The binder covers a patch of an NlpC/P60 domain-containing protein where loops, short stretches of strand and parts of helices come together, mixing aromatic side chains with small polar and charged ones. The binder itself is a 65-residue minibinder with two helices joined by a loop. All structures and binding outcomes here are computational predictions, and none has been measured in an experiment.

Target sequence: MAINTETAIRWMTDRQGRVTYSMNQRTGPTSYDCSSSICYALMSAGASHVAWPVTTESAHAWLLANGYYLAFENQDWNMERGDVIIWGPKGRSVGAGGHIMMALDADNVIHCTYAVNGITVNNYNQLYGWQGGAMGGPYVYVYRLANSQPSVPSKTTTVQQSTPIVGQGNLELLAGQTMAGMYGSGDARKAKLGQRYAAVQAIINERLKAITYQEAHKRLANEVLAGNLGAGEERKKNLGTYYQAVQNIINRQ

Starting binder: SEEERRKRFEAIYKKAEGELKALQETLEKMEKDPAVSDAKIQYQKKLIGRLEFQMKMFVNFKNNQ

The predicted pose of the binder on its target:
């Protein structure tokens, strides 16, 4: 579980100016929110897969589980490339609506924000000062990797990530992850998604409006009948919000 | 230009207001529906709080441009 911060930063910079902010459409590929963008960036870089992209609240435990440590809490620090900064105190019902950013260098962060309706780069001290700074700004957590990578990725470290990661979670999460580039294309994507490939592809195609919502349901129903999505609780977990519509189709067959 | 920037900020803010209103309307329906669990209601409240925080950030960003 070695996270490559350069890969995560590249995931974010590749989408700068090309996506919008949406809490409603937070699984991509055209929209993310602050925490889902960072979640997909880090998963593309080696972080553990989660069934649903983390929120600013759930990100704390997830970062700790992925080799980050809480390096600074509500104090000044020397920001370093790859630092993950979370605004908003843990555990408050409204505090779950904080903000999350990734440092590019000592001065700048990349983040998905409503302020520009997408992914952008901002000076951190300006952002913090605009929110009140030391005199009234948000509570700050800074997470850092325990075994930080060099700022320039080693060329001789051939990333031997050719396979073994099989996507986890339900079909909607896998579709978002696939659209974010996490599983490649063609045969590589098919190998990594396994039996769930066709179902994931149907959701992707519907999200891209290449097929209708009703056609996607029919294809998902076919994958259930082919035995590719499990039964009982496994089927319900896989299908998520599609479950009832797909089950209705199956029941009418 | 300044006019283009102002129009972009207004468009973003209106989008956020529309989304906030939609989340609040959904919460109102959830609170009236006895089949909706307290856990789902609390999650909806957290979504509203998150969007409100983002809108606060936007206003502060705009006021310093």
């Amino acid at each position: 579980m070695a996270i490559n911060t350069e890969t995560a930063i590249r995931w974010m910079t590749d989408r700068q100016g090309r996506v919008t902010y949406s809490m409603n459409q937070r699984t991509g590929p055209t929209s993310y929110d602050c925490s889902s963008s960072i979640c997909y960036a880090l998963m593309s870089a080696g972080a553990s897969h989660v069934a649903w992209p983390v929120t600013t609240e759930s990100a704390h435990a997830w970062l700790l589980a992925n080799g980050y440590y809480l390096a600074f809490e509500n104090q000044d620090w020397n920001m370093e490339r790859g630092d993950v900064i979370i605004w908003g105190p843990k555990g408050r019902s409204v505090g779950a609506g904080g903000h999350i950013m990734m440092a590019l260098d000592a001065d700048n962060v990349i983040h998905c924000t409503y302020a520009v309706n997408g992914i952008t780069v901002n000076n951190y001290n300006q952002l913090y000062g605009w929110q009140g700074g030391a005199m009234g700004g948000p509570y700050v957590y800074v997470y850092r990797l325990a075994n930080s990578q060099p700022s320039v990725p080693s060329k001789t470290t051939t990333v031997q990530q050719s396979t073994p990661i099989v996507g986890q979670g339900n079909l909607e999460l896998l579709a978002g992850q696939t659209m974010a580039g996490m599983y490649g294309s063609g045969d590589a994507r098919k190998a990594k998604l396994g039996q769930r490939y066709a179902a994931v592809q149907a959701i992707i195609n519907e999200r891209l409006k290449a097929i209708t919502y009703q056609e996607a349901h029919k294809r998902l129903a076919n994958e259930v009948l082919a035995g590719n999505l499990g039964a009982g609780e496994e089927r319900k977990k896989n299908l998520g919000t599609y479950y009832q519509a797909v089950q209705n189709i199956i029941n009418r067959q | 230009s300044e006019e283009e920037r102002r129009k972009r900020f207004e468009a973003i803010y209106k989008k956020a207001e529309g989304e906030l209103k939609a989340l609040q309307e959904t919460l109102e329906k959830m609170e009236k529906d006895p089949a909706v669990s307290d856990a789902k209601i609390q999650y909806q409240k957290k979504l509203i709080g998150r969007l409100e925080f983002q809108m606060k950030m936007f206003v502060n960003f705009k006021n310093n441009q």

Each trial makes a substitution in the parent, meaning the best design up to that point, and is judged against it.

Trial 1, F61I, leaves predicted binding about where it was. The binder's Phe61, near the end of the second helix, rests against target Ala115 and Trp130. Isoleucine keeps the contact with Trp130 and trades Ala115 for target Leu127. A branched aliphatic side chain apparently covers this hydrophobic spot about as well as a ring does. With no gain, the parent keeps Phe61.

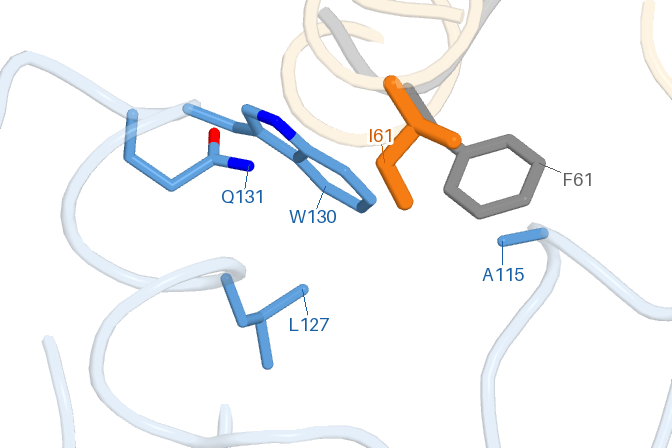
F61I near target Ala115, Leu127 and Trp130, with the old side chain in gray, the new one in orange and target residues in blue. Throughout, dashed lines are the polar contacts of just the one model drawn; the text goes by what most predictions agree on, which may be fewer bonds.

Trial 2, E19K, is predicted to weaken binding. Glu19, on the binder's first helix, hydrogen bonds to target Tyr114, whereas the lysine variant cannot be placed on the target with confidence. Lysine cannot accept a hydrogen bond through its side chain as a carboxylate can, which may account for the loss, but there are no reliable new contacts to check that against. Glu19 stays.

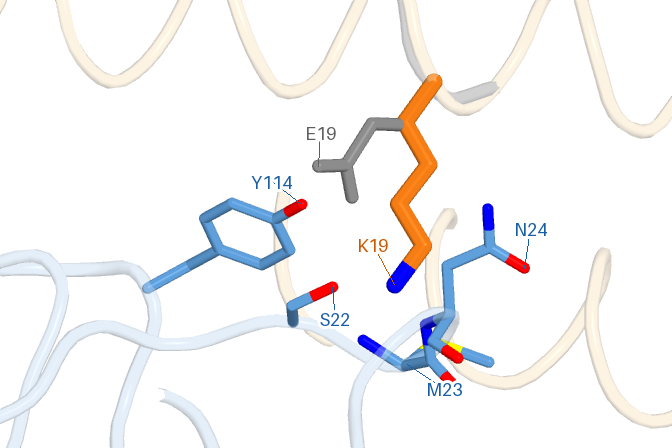
E19K laid onto the parent's pose, beside target Ser22, Met23, Asn24 and Tyr114.

With K15R in trial 3, the modelled interaction is essentially unchanged. Lys15, a turn earlier on the same binder helix, only grazes target Tyr21, Tyr114 and Asn117. Arginine forms a hydrogen bond to Tyr114, but such a bond may do little more than replace one to water. The substitution is not kept.

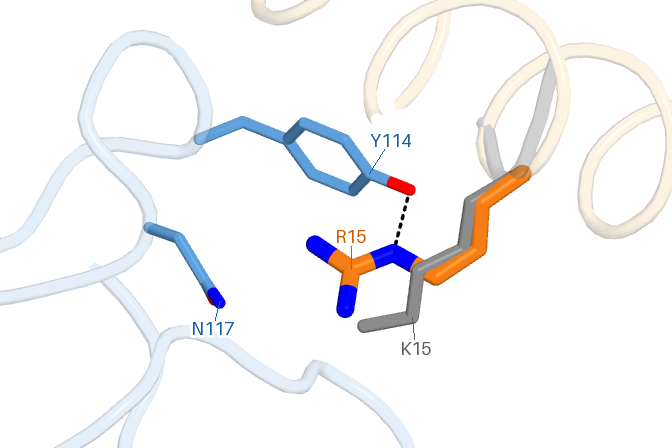
K15R with target Tyr114 and Asn117.

Trial 4 is R50E, and the modelled interaction gets much stronger. Arg50, in the middle of the binder's second helix, lies against target Met23 and forms a salt bridge with Asp33, but it also sits near the positive charge of target Arg26. Glutamate keeps the Met23 contact, settles against target Thr55 and Thr56, and hydrogen bonds to Ser35 and to both the side chain and backbone of Thr56. Elsewhere, the binder's Glu19 switches its hydrogen bond from target Tyr114 to Ser22.

The gain comes even though a salt bridge is lost and the new carboxylate lies near the like charge of Asp33. A reasonable inference is that a shorter side chain fits these small polar residues better than a long, positive one close to Arg26. R50E becomes part of the parent.

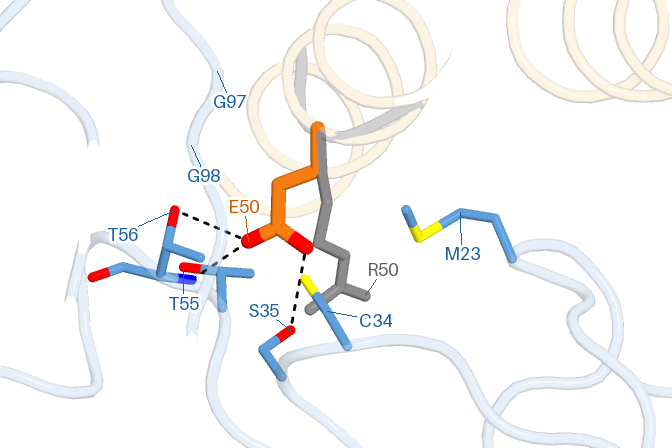
R50E among target Met23, Cys34, Ser35, Thr55 and Thr56.

F53Q, in trial 5, makes the design far less likely to bind, by the model. Phe53, on the binder's second helix, is nested among target Trp87, Gly97, Gly98, His99 and Pro138. Glutamine holds on to the glycines alone. The phenyl ring probably supplies a broad nonpolar face for the surrounding target rings, which a flexible polar amide cannot replace. A new hydrogen bond from binder Gln54 to target Thr113 does not make up the difference, and Phe53 is retained.

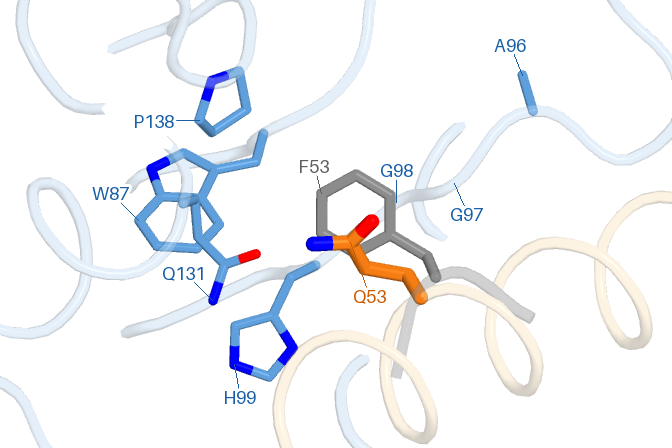
F53Q with target Trp87, Gly97, Gly98, His99 and Pro138.

Trial 6, A35M, has no real effect on predicted binding. Ala35 is in the loop between the binder's helices and touches target Ala245, outside the main site. Methionine finds no consistent partner on the target, so its extra hydrophobic surface seems to go unused. The parent keeps alanine.

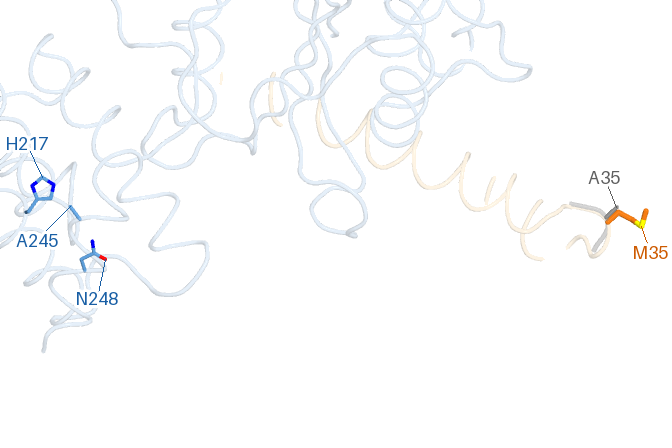
A35M alongside target His217, Ala245 and Asn248.

In trial 7, N64V leaves the design about as likely to bind, by the model. Asn64, at the tip of the binder's second helix, brushes target Trp130, and valine makes fuller contact with that ring. A small nonpolar contact so near the chain end may be too exposed to count for much, and it is not carried forward.

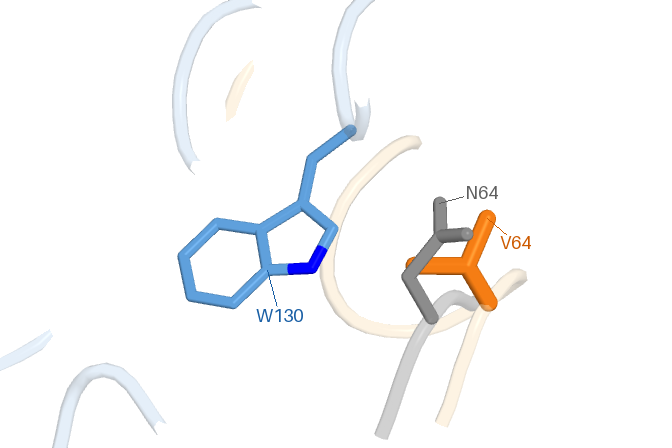
N64V next to target Trp130.

The modelled interaction holds steady with K15Q in trial 8. The binder's Lys15 skims target Tyr21, Tyr114 and Asn117, while glutamine only just reaches Tyr114. Lysine, arginine and glutamine all fare alike, which suggests that a positive charge is optional here. Lys15 remains.

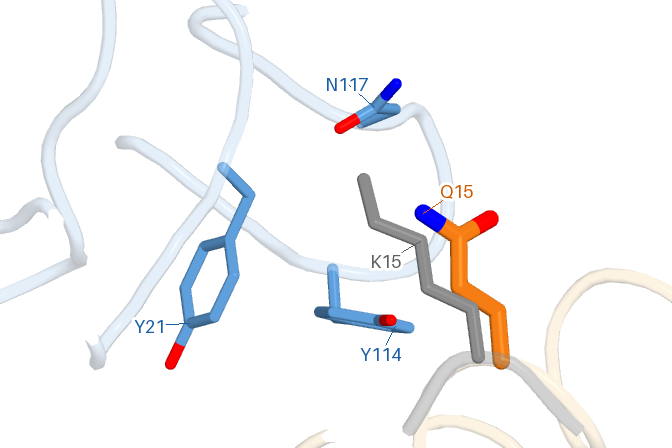
K15Q with target Tyr21, Tyr114 and Asn117.

Trial 9, K46E, is predicted to strengthen binding. In the parent, Lys46 on the second helix lies against target Thr55 and Glu57 and hydrogen bonds to the backbone of target Arg92. Glutamate still touches Thr55 and Glu57, but now hydrogen bonds to Thr55 and forms a salt bridge with Arg92. The nearby Glu57 might seem to favor lysine, yet pairing directly with the arginine appears to be worth more. The binder's Glu50 also gains contact with target Cys34, and its Gln54 a hydrogen bond to the backbone of target Gly98. The parent is now R50E+K46E.

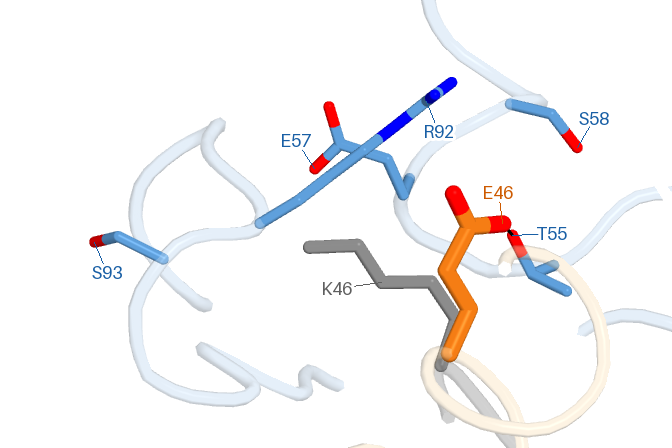
K46E beside target Thr55, Glu57 and Arg92.

N64M, in trial 10, neither strengthens nor weakens predicted binding appreciably. In this parent the binder's Asn64 already leans on target Trp130, and methionine does the same. As with valine, a more hydrophobic side chain seems to add little at the helix tip, so asparagine stays.

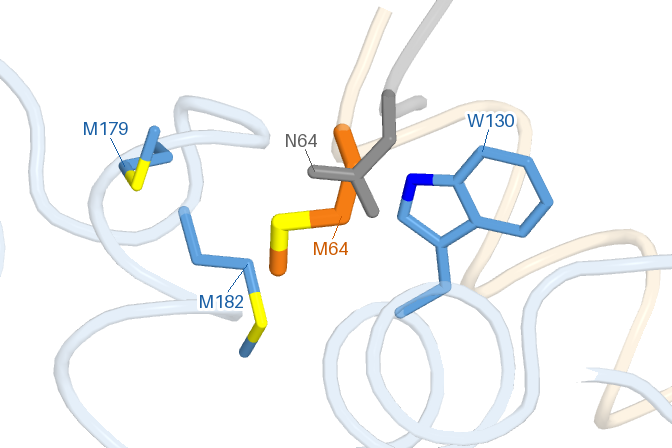
N64M with target Trp130, Met179 and Met182.

Trial 11 brings F58V, and the design is more likely to bind, by the model. Phe58, on the binder's second helix, touches target Ala115, while the smaller valine sits against target Tyr114. The first helix changes its contacts too: binder Glu19 gains side-chain hydrogen bonds to target Asn24 and Tyr114. Some backbone hydrogen bonds are lost, including the one from binder Ala16 to Tyr114. Removing bulk may let both helices settle more comfortably around the tyrosine, so the benefit need not come from valine's own contact alone. The parent becomes R50E+K46E+F58V.

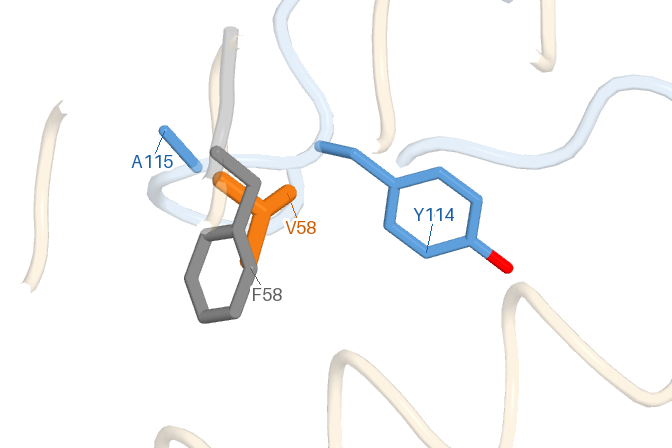
F58V next to target Tyr114 and Ala115.

With E19R in trial 12, the modelled interaction gets weaker. By now the binder's Glu19 hydrogen bonds to target Ser22, Asn24 and Tyr114 and to the backbone of Met23. Arginine makes no lasting target contact, and the hydrogen bond from binder Lys15 to the backbone of target Tyr21 disappears as well. Together with E19K, this suggests that these target loops suit a compact hydrogen bond acceptor better than a long, positive donor. Glu19 is kept.

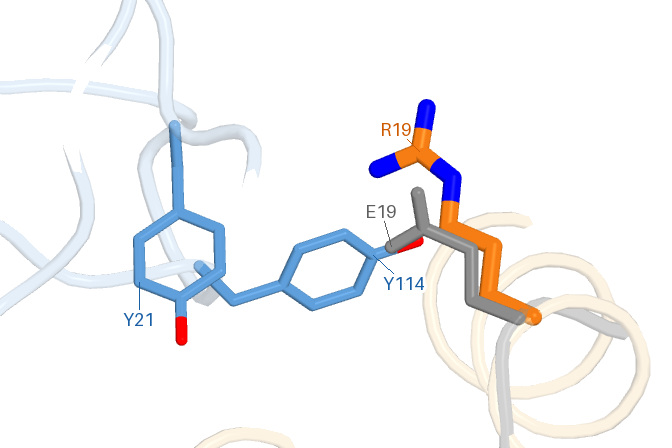
E19R with target Tyr21 and Tyr114.

Predicted binding hardly moves in trial 13, A22V. Ala22, on the binder's first helix, is at the edge of contact with target Asn24, and valine is no more engaged. The position seems too peripheral for the added methyl groups to matter, and the parent is unchanged.

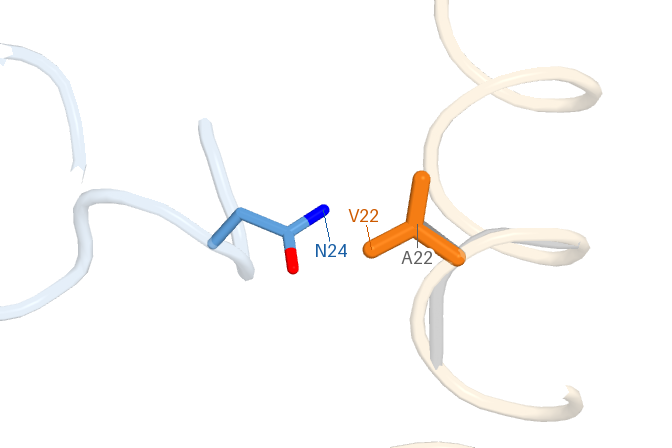
A22V near target Asn24.

Trial 14, E50T, gives a modelled interaction about as strong as the parent's. The binder's Glu50 touches target Met23, Cys34 and Thr56 and hydrogen bonds to Ser35 and Thr56. Threonine keeps the Met23 contact and a hydrogen bond to Thr56. It loses the bonds to Ser35, but also removes the like charge near target Asp33, and those effects may cancel. Since a neutral residue does as well, the large gain from R50E probably owes more to replacing arginine with a shorter polar residue than to negative charge itself. The parent retains Glu50.

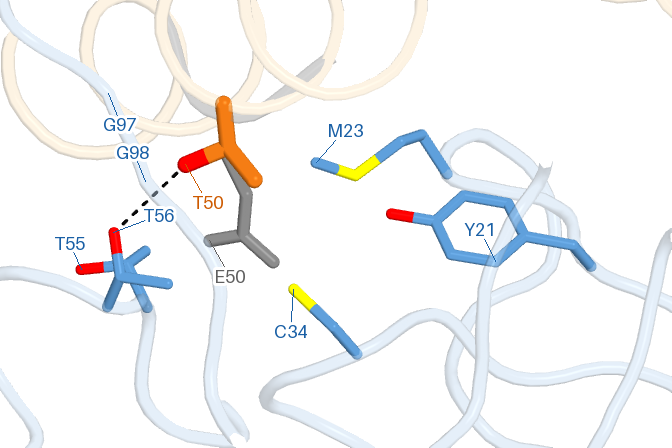
E50T among target Met23, Cys34, Thr55 and Thr56.

In trial 15, V58R is predicted to weaken binding. The binder's Val58 sits against target Tyr114, whereas arginine lies on target Trp130 and makes a backbone hydrogen bond to Gln131. Binder Glu19 loses its hydrogen bonds to target Asn24 and Tyr114, the same ones that appear with F58V. Both phenylalanine and arginine trail valine, so a small nonpolar side chain seems to suit this position best of those tried, perhaps by leaving room for the first helix to engage. Val58 stays.

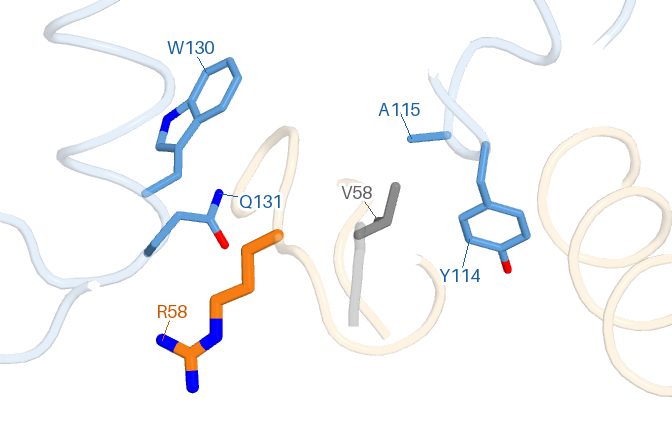
V58R with target Tyr114, Ala115, Trp130 and Gln131.

The best design of the series is R50E+K46E+F58V. It is predicted to bind much more strongly than the starting binder, and its interface is modelled with confidence.

Final binder: SEEERRKRFEAIYKKAEGELKALQETLEKMEKDPAVSDAKIQYQKELIGELEFQMKMVVNFKNNQ

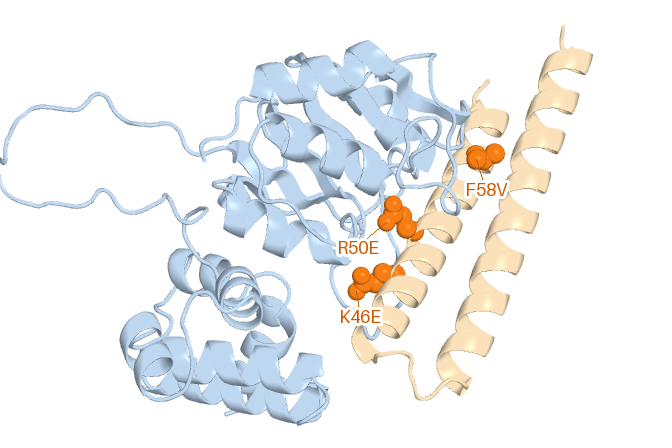
The final complex, with the target in pale blue, the binder in pale orange and the side chains changed by R50E+K46E+F58V as orange spheres.

For this target, the predictions favor an aromatic anchor flanked by well-fitted polar contacts. On the binder's second helix, that means phenylalanine at 53 against target Trp87, His99 and Pro138, glutamate at 46 facing target Arg92, and glutamate or threonine at 50 to hydrogen bond with target Thr56. A small hydrophobic residue such as valine is favored at 58, beside target Tyr114. On the first helix, glutamate at 19 ties into target Ser22, Asn24 and Tyr114. The binder's Tyr43 and Gln54 also form hydrogen bonds in the final model, though no trial tests them.

Binder positions 15, 22, 35, 61 and 64 tolerate the substitutions tried without a predicted gain. What the predictions disfavor is lysine or arginine at 19, lysine at 46, arginine at 50, a bulky side chain at 58, and trading the ring at 53 for a polar amide.